A binder for this site on TsaE, a tRNA threonylcarbamoyladenosine biosynthesis protein from unclassified Flavobacteriales, had to cover a chemically mixed surface. Aliphatic and aromatic side chains on the target's helices and strands lay among acidic and basic ones, so burying the former risked stranding the latter without partners. All structures and binding effects described here were computational predictions, with no experimental measurement behind them.

Target sequence: MQRCYDISNLDKLSSVALELLTLSDNRIFVIEGELGAGKTTLVKHMCNQLKIVDSVSSPTFSIVNEYWLVNGDKCFHFDFYRLNTLKEAIMLGVDSYFNSGFYCFIEWPDLVKSILPSKYHQIRLTSTNNTRELLYIK

Starting binder, a three-helix, 76-residue miniprotein: SDEELRRRFLAVFERYLEQVDPLARRHPELSAETVEAMAGMARSEIEHAREADLSSPRVRAWLEFAARVMAGILRQ

Each variant was made by mutating the best design so far and was compared with it.

## Variant 1

Incorporating S31Y/G40I was predicted to reduce affinity sharply. The binder's loop residue Ser31 had hydrogen-bonded to target Glu88 through both backbone and side chain, while Gly40 in helix 2 had grazed target Phe61. Either larger residue may have crowded the interface, but the variant could not be placed reliably.

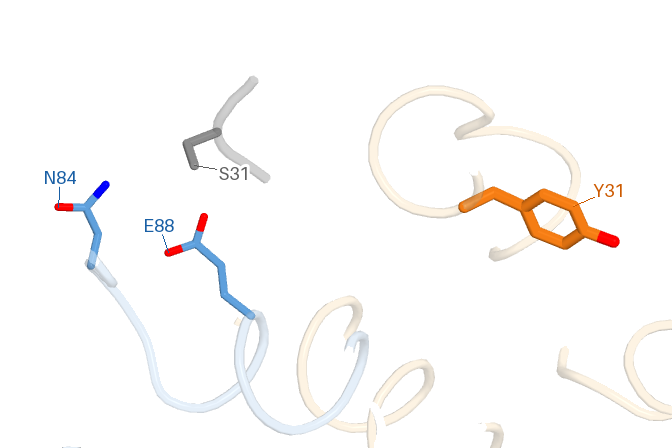
S31Y near target Asn84 and Glu88, overlaid on the earlier pose, with the old side chain gray, the new one orange and target residues blue. Throughout, dashed lines are the polar contacts of just the one model drawn; the text goes by what most predictions agree on, which may be fewer bonds.

## Variant 2

Under L30E/F65L, predicted affinity fell steeply. Leu30 had rested on target Glu88 and Met91, and Phe65 in helix 3 on target Ser96 and Asn99. No dependable binding mode emerged; an acid beside Glu88 and the loss of an aromatic ring were both plausible causes.

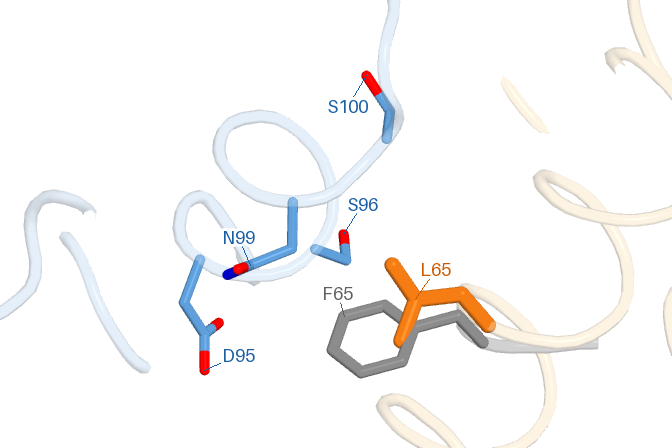
F65L overlaid on the earlier pose, near target Ser96 and Asn99.

## Variant 3

Once L23F/F65W was introduced, the modelled interaction weakened. Phe23 in helix 1 still met target Met91, and Trp65 kept its predecessor's contacts while adding a hydrogen bond to the target's Ser96 backbone. However, the binder's His27 and Glu29 lost their packing on target Lys87, and Leu30 left Met91, suggesting that added bulk had displaced the loop.

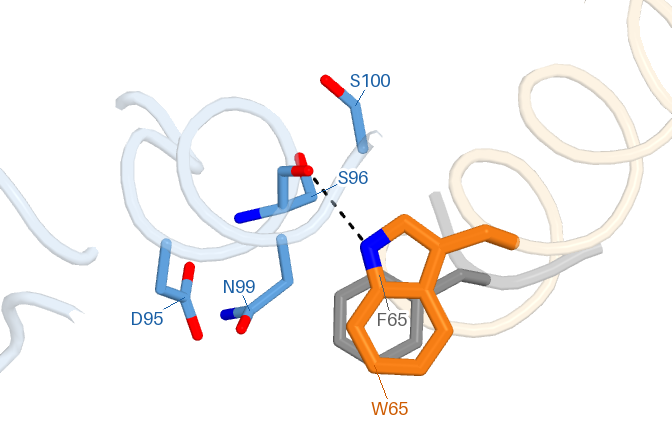
F65W beside target Asp95, Ser96, Asn99 and Ser100.

## Variant 4

Incorporating L23I/I73M left predicted affinity about the same. Ile23 only brushed target Met91, whereas Met73 in helix 3 preserved its packing there. The binder's Tyr16 and Met38 lost contact with Met91, perhaps offset by Phe65 reaching target Tyr97 and Ser100. The starting design remained the best so far.

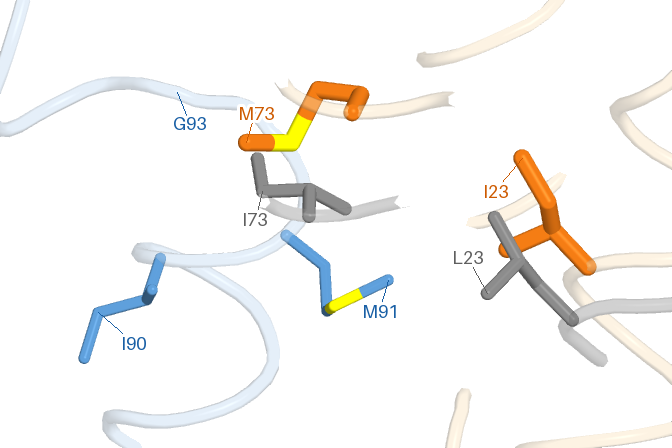
L23I/I73M around target Ile90, Met91 and Gly93.

## Variant 5

Under E33S/T34E, computed affinity dropped greatly. In helix 2, Glu33 had formed a salt bridge with target Arg82 and a hydrogen bond with Ser62; Thr34 had hydrogen-bonded to target Glu88 and touched Leu92. The variant's position was uncertain, but it had removed a charge pair and probably set one carboxylate against another.

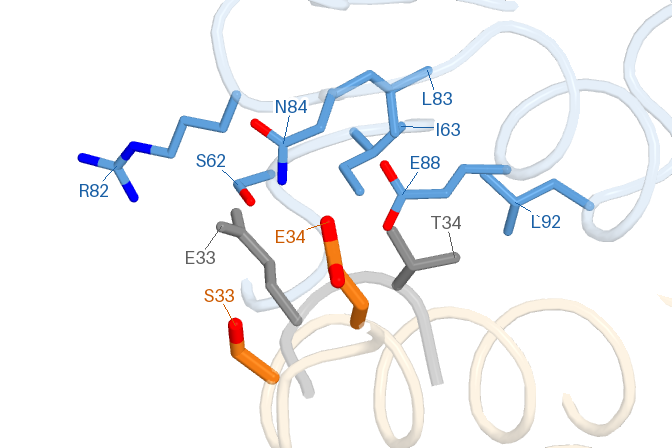
E33S/T34E overlaid on the earlier pose, near target Ser62, Arg82, Glu88 and Leu92.

## Variant 6

Once M41Q/E51R was introduced, the predicted interaction strengthened. Met41 in helix 2 had lain against target Leu92 and Tyr97. Gln41 kept the Leu92 packing and hydrogen-bonded to that residue's backbone and to Tyr97, so an amide of similar length apparently suited this partly polar spot. Arg51 merely grazed target Val56, where Glu51 had lacked a steady partner, though its charge could have contributed. Both mutations were carried forward.

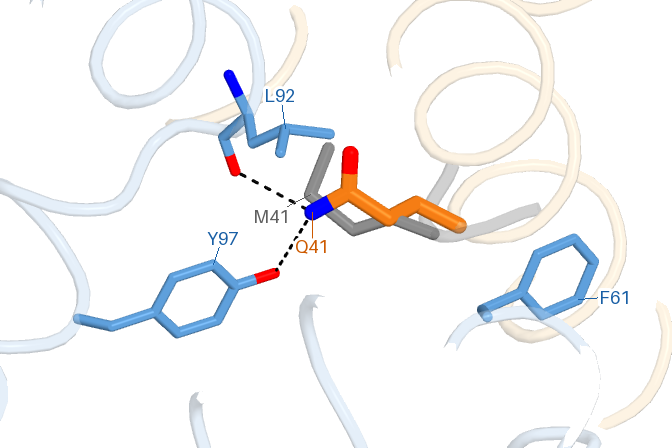
M41Q with target Phe61, Leu92 and Tyr97.

## Variant 7

Incorporating E29Q/T34H was predicted to lower affinity severely, and no reliable complex was obtained. The loop residue Glu29 by then only skimmed target Lys87 and Glu88. Suspicion therefore fell more on position 34, where an imidazole might not fit the space threonine occupied against target Glu88 and Leu92.

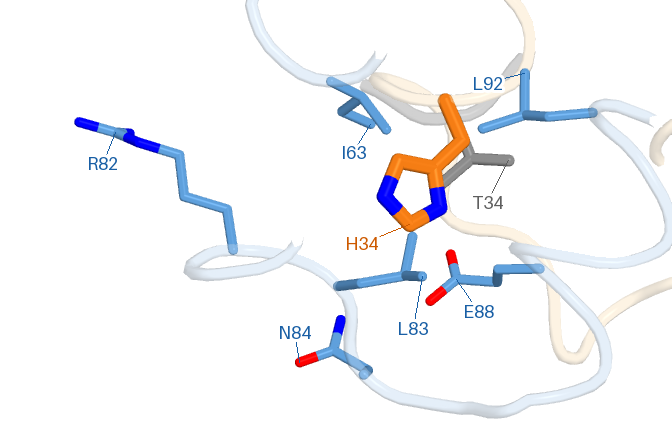
T34H overlaid on the earlier pose, near target Ile63, Glu88 and Leu92.

## Variant 8

Under E33R/W62F, predicted affinity moved upward. Glu33 had already lost its salt bridge, and Arg33 packed on the same target residues, Ile63 and Arg82, despite the like charge. In helix 3, Phe62 retained target Lys74, Phe76 and Phe102 but gave up tryptophan's contacts with Trp68 and Tyr97. The binder's Arg58 exchanged a hydrogen bond to target Asn71 for a salt bridge with Asp73. The contacts did not clearly explain the gain, and both mutations were kept.

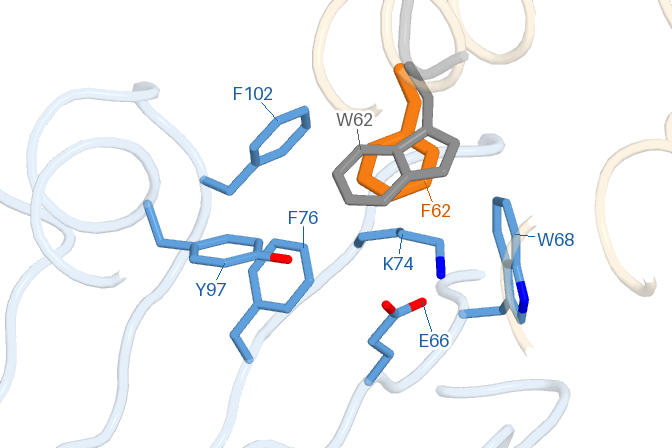
W62F among target Trp68, Lys74, Phe76, Tyr97 and Phe102.

## Variant 9

Once E29R/R51K was introduced, the modelled interaction persisted essentially unaltered. Arg29 only brushed target Glu88, and neither residue at position 51 had a steady partner. Such peripheral positions seemed tolerant, even of charge reversal at 29. The pair was not adopted.

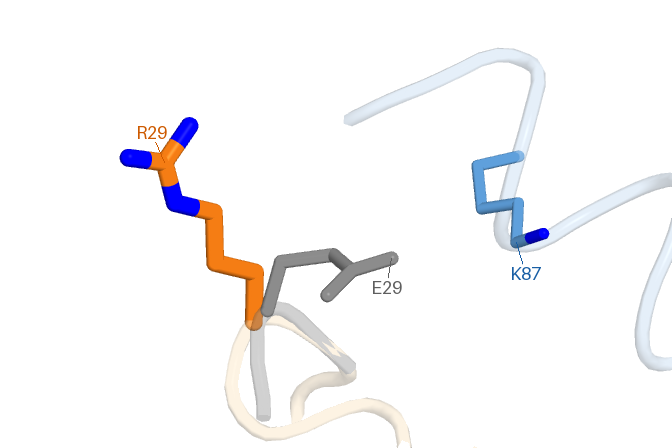
E29R near target Lys87.

## Variant 10

Incorporating S31N/F62W reduced predicted affinity. Asn31 reproduced serine's hydrogen bonds to target Glu88, and Trp62 regained target Trp68 and Tyr97. Together with variant 8, this suggested that the smaller ring fitted better despite touching less, although neither comparison isolated it.

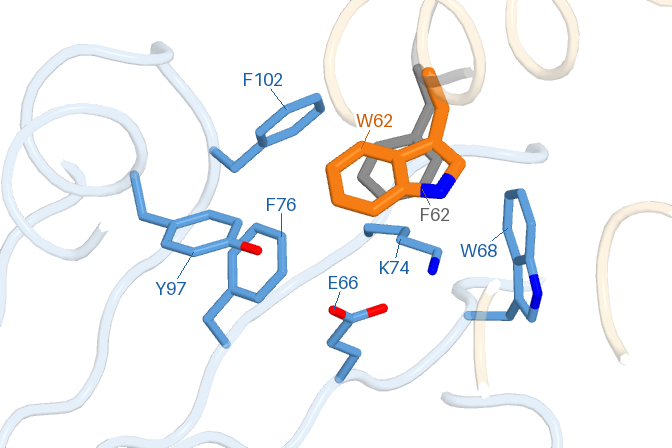
F62W among target Trp68, Lys74, Phe76, Tyr97 and Phe102.

## Variant 11

Under F62K/F65Q, computed affinity declined drastically. Lys62 formed a salt bridge with target Asp73 but left Lys74 and Phe76. Gln65 retained only target Ser100, where phenylalanine had also covered Ser96, Tyr97 and Phe102, and the binder's Gln41 lost its bond to Tyr97. An exposed charge pair seemingly could not replace the packing of two rings.

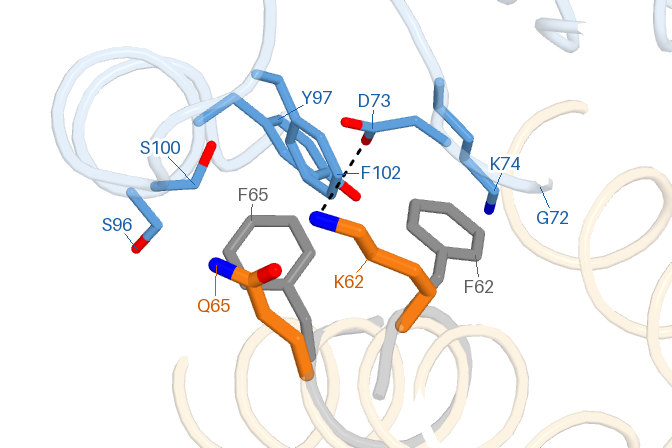
F62K/F65Q with target Asp73, Lys74, Tyr97, Ser100 and Phe102.

## Variant 12

Once S44R/V69N was introduced, the predicted interaction stayed much as before. Ser44 in helix 2 and Val69 in helix 3 had been marginal contacts. Arg44 now leaned on target Ser57, and Asn69 hydrogen-bonded to target Ser96, perhaps only repaying the cost of shedding water. Variant 8 remained the best design so far.

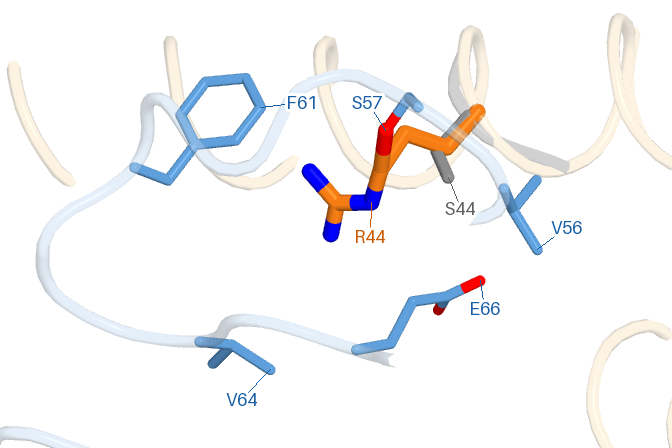
S44R near target Val56, Ser57 and Glu66.

## Variant 13

Incorporating R58A/F62Y did not appreciably alter predicted affinity. Ala58 in helix 3 gave up the salt bridge to target Asp73, while Tyr62 kept phenylalanine's packing, reached target Trp68 and hydrogen-bonded to Glu66. These effects may have cancelled, or both may have been minor. Neither mutation was retained.

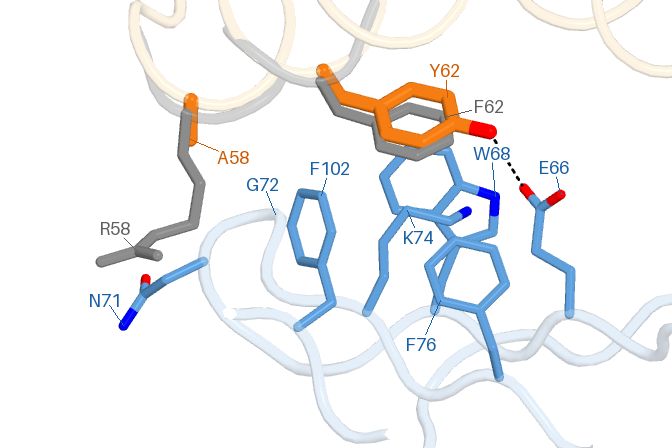
R58A/F62Y with target Glu66, Trp68, Asn71, Gly72 and Phe76.

## Variant 14

Under F65R/I73M, modelled affinity moved far downward. Arg65 touched only target Ser96, abandoning Tyr97, Ser100 and Phe102, and Met73 kept target Met91 but lost Leu92 and Gly93. Because I73M had been tolerated in variant 4, albeit in another background, the missing ring was the likelier cause.

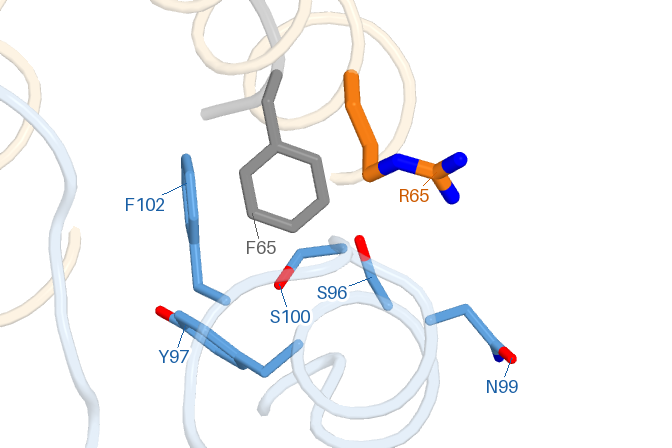
F65R near target Ser96, Tyr97, Ser100 and Phe102.

## Variant 15

Once T34M/S44E was introduced, the predicted interaction weakened greatly. Met34 packed on target Ile63, Glu88 and Leu92 but lacked threonine's hydrogen bond to Glu88. Glu44 touched target Phe61 and brought a like charge close to Glu66. The binder's Gln41 also lost its bond to the Leu92 backbone. Either mutation could have been responsible.

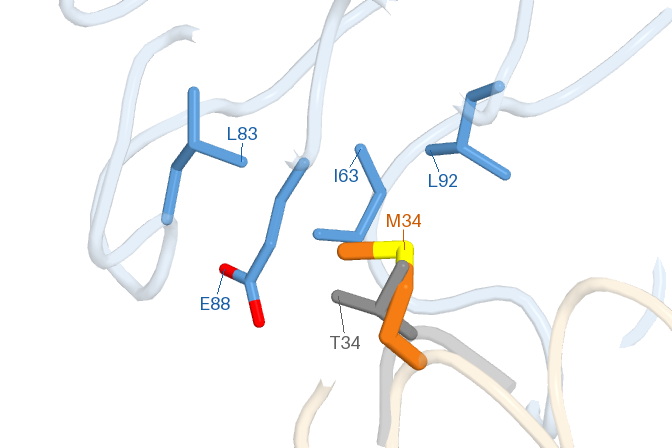
T34M with target Ile63, Leu83, Glu88 and Leu92.

## Variant 16

Incorporating T34I/E36L was predicted to cut affinity heavily, leaving no trustworthy binding mode. Glu36 in helix 2 had only grazed target Thr60. Isoleucine preserved threonine's branching but not its hydroxyl, which again pointed to the bond with target Glu88, although Thr34 was never mutated alone.

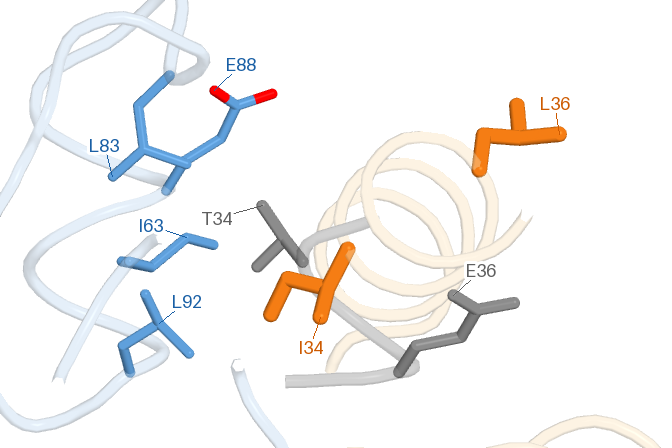
T34I/E36L overlaid on the earlier pose, near target Ile63, Glu88 and Leu92.

## Variant 17

Under S44R/H48D, predicted affinity rose. Unlike the lightly engaged Ser44, Arg44 formed a salt bridge with target Glu66 and hydrogen-bonded to the Val64 backbone. One turn along helix 2, Asp48 kept histidine's packing on target Trp68, added a hydrogen bond to it and paired with target Lys74, despite lying near Glu66. Arg44 had made neither of its bonds in variant 12, so the two residues may have cooperated to match the target's adjacent charges. Both were kept.

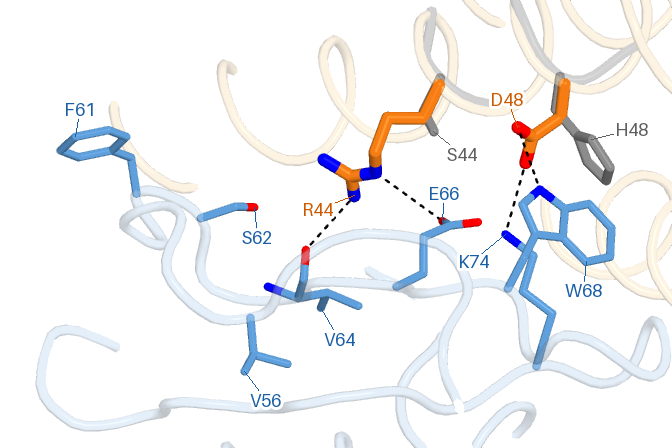
S44R/H48D with target Val64, Glu66, Trp68 and Lys74.

## The final design and the target's preferences

Variant 17 was the best design overall. It carried E33R/M41Q/S44R/H48D/E51R/W62F, had a confidently modelled interface and was predicted to bind far better than the starting design.

Final sequence: SDEELRRRFLAVFERYLEQVDPLARRHPELSARTVEAMAGQARREIEDARRADLSSPRVRAFLEFAARVMAGILRQ

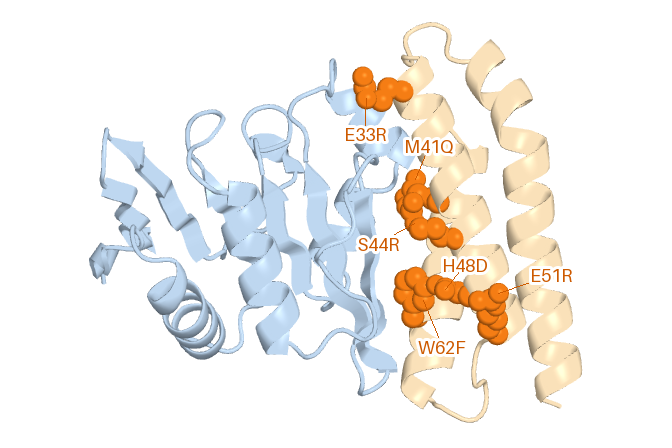
The final complex, with the target pale blue, the binder pale orange and side chains differing from the start as orange spheres.

Although every mutation was tested in a pair, the predictions favored a consistent arrangement. Target Glu88 was best served by small hydrogen-bond donors, the binder's Ser31 and Thr34, and the neighboring Met91 and Leu92 by nonpolar side chains at binder positions 23, 30, 38 and 73. Glutamine at 41 linked the target's Leu92 backbone and Tyr97. The target's aromatic patch favored a single ring at binder position 62, against Phe76 and Phe102, and phenylalanine at 65, against Tyr97. Arginine at 44 with aspartate at 48 complemented target Glu66 and Lys74.

The predictions disfavored variants that replaced Thr34 or Phe65, enlarged Ser31, put tryptophan or lysine at 62, or placed acids at 30, 34 or 44, facing target glutamates. Positions 29 and 51 appeared permissive, and added hydrogen bonds or salt bridges did not rescue variants that had given up packing.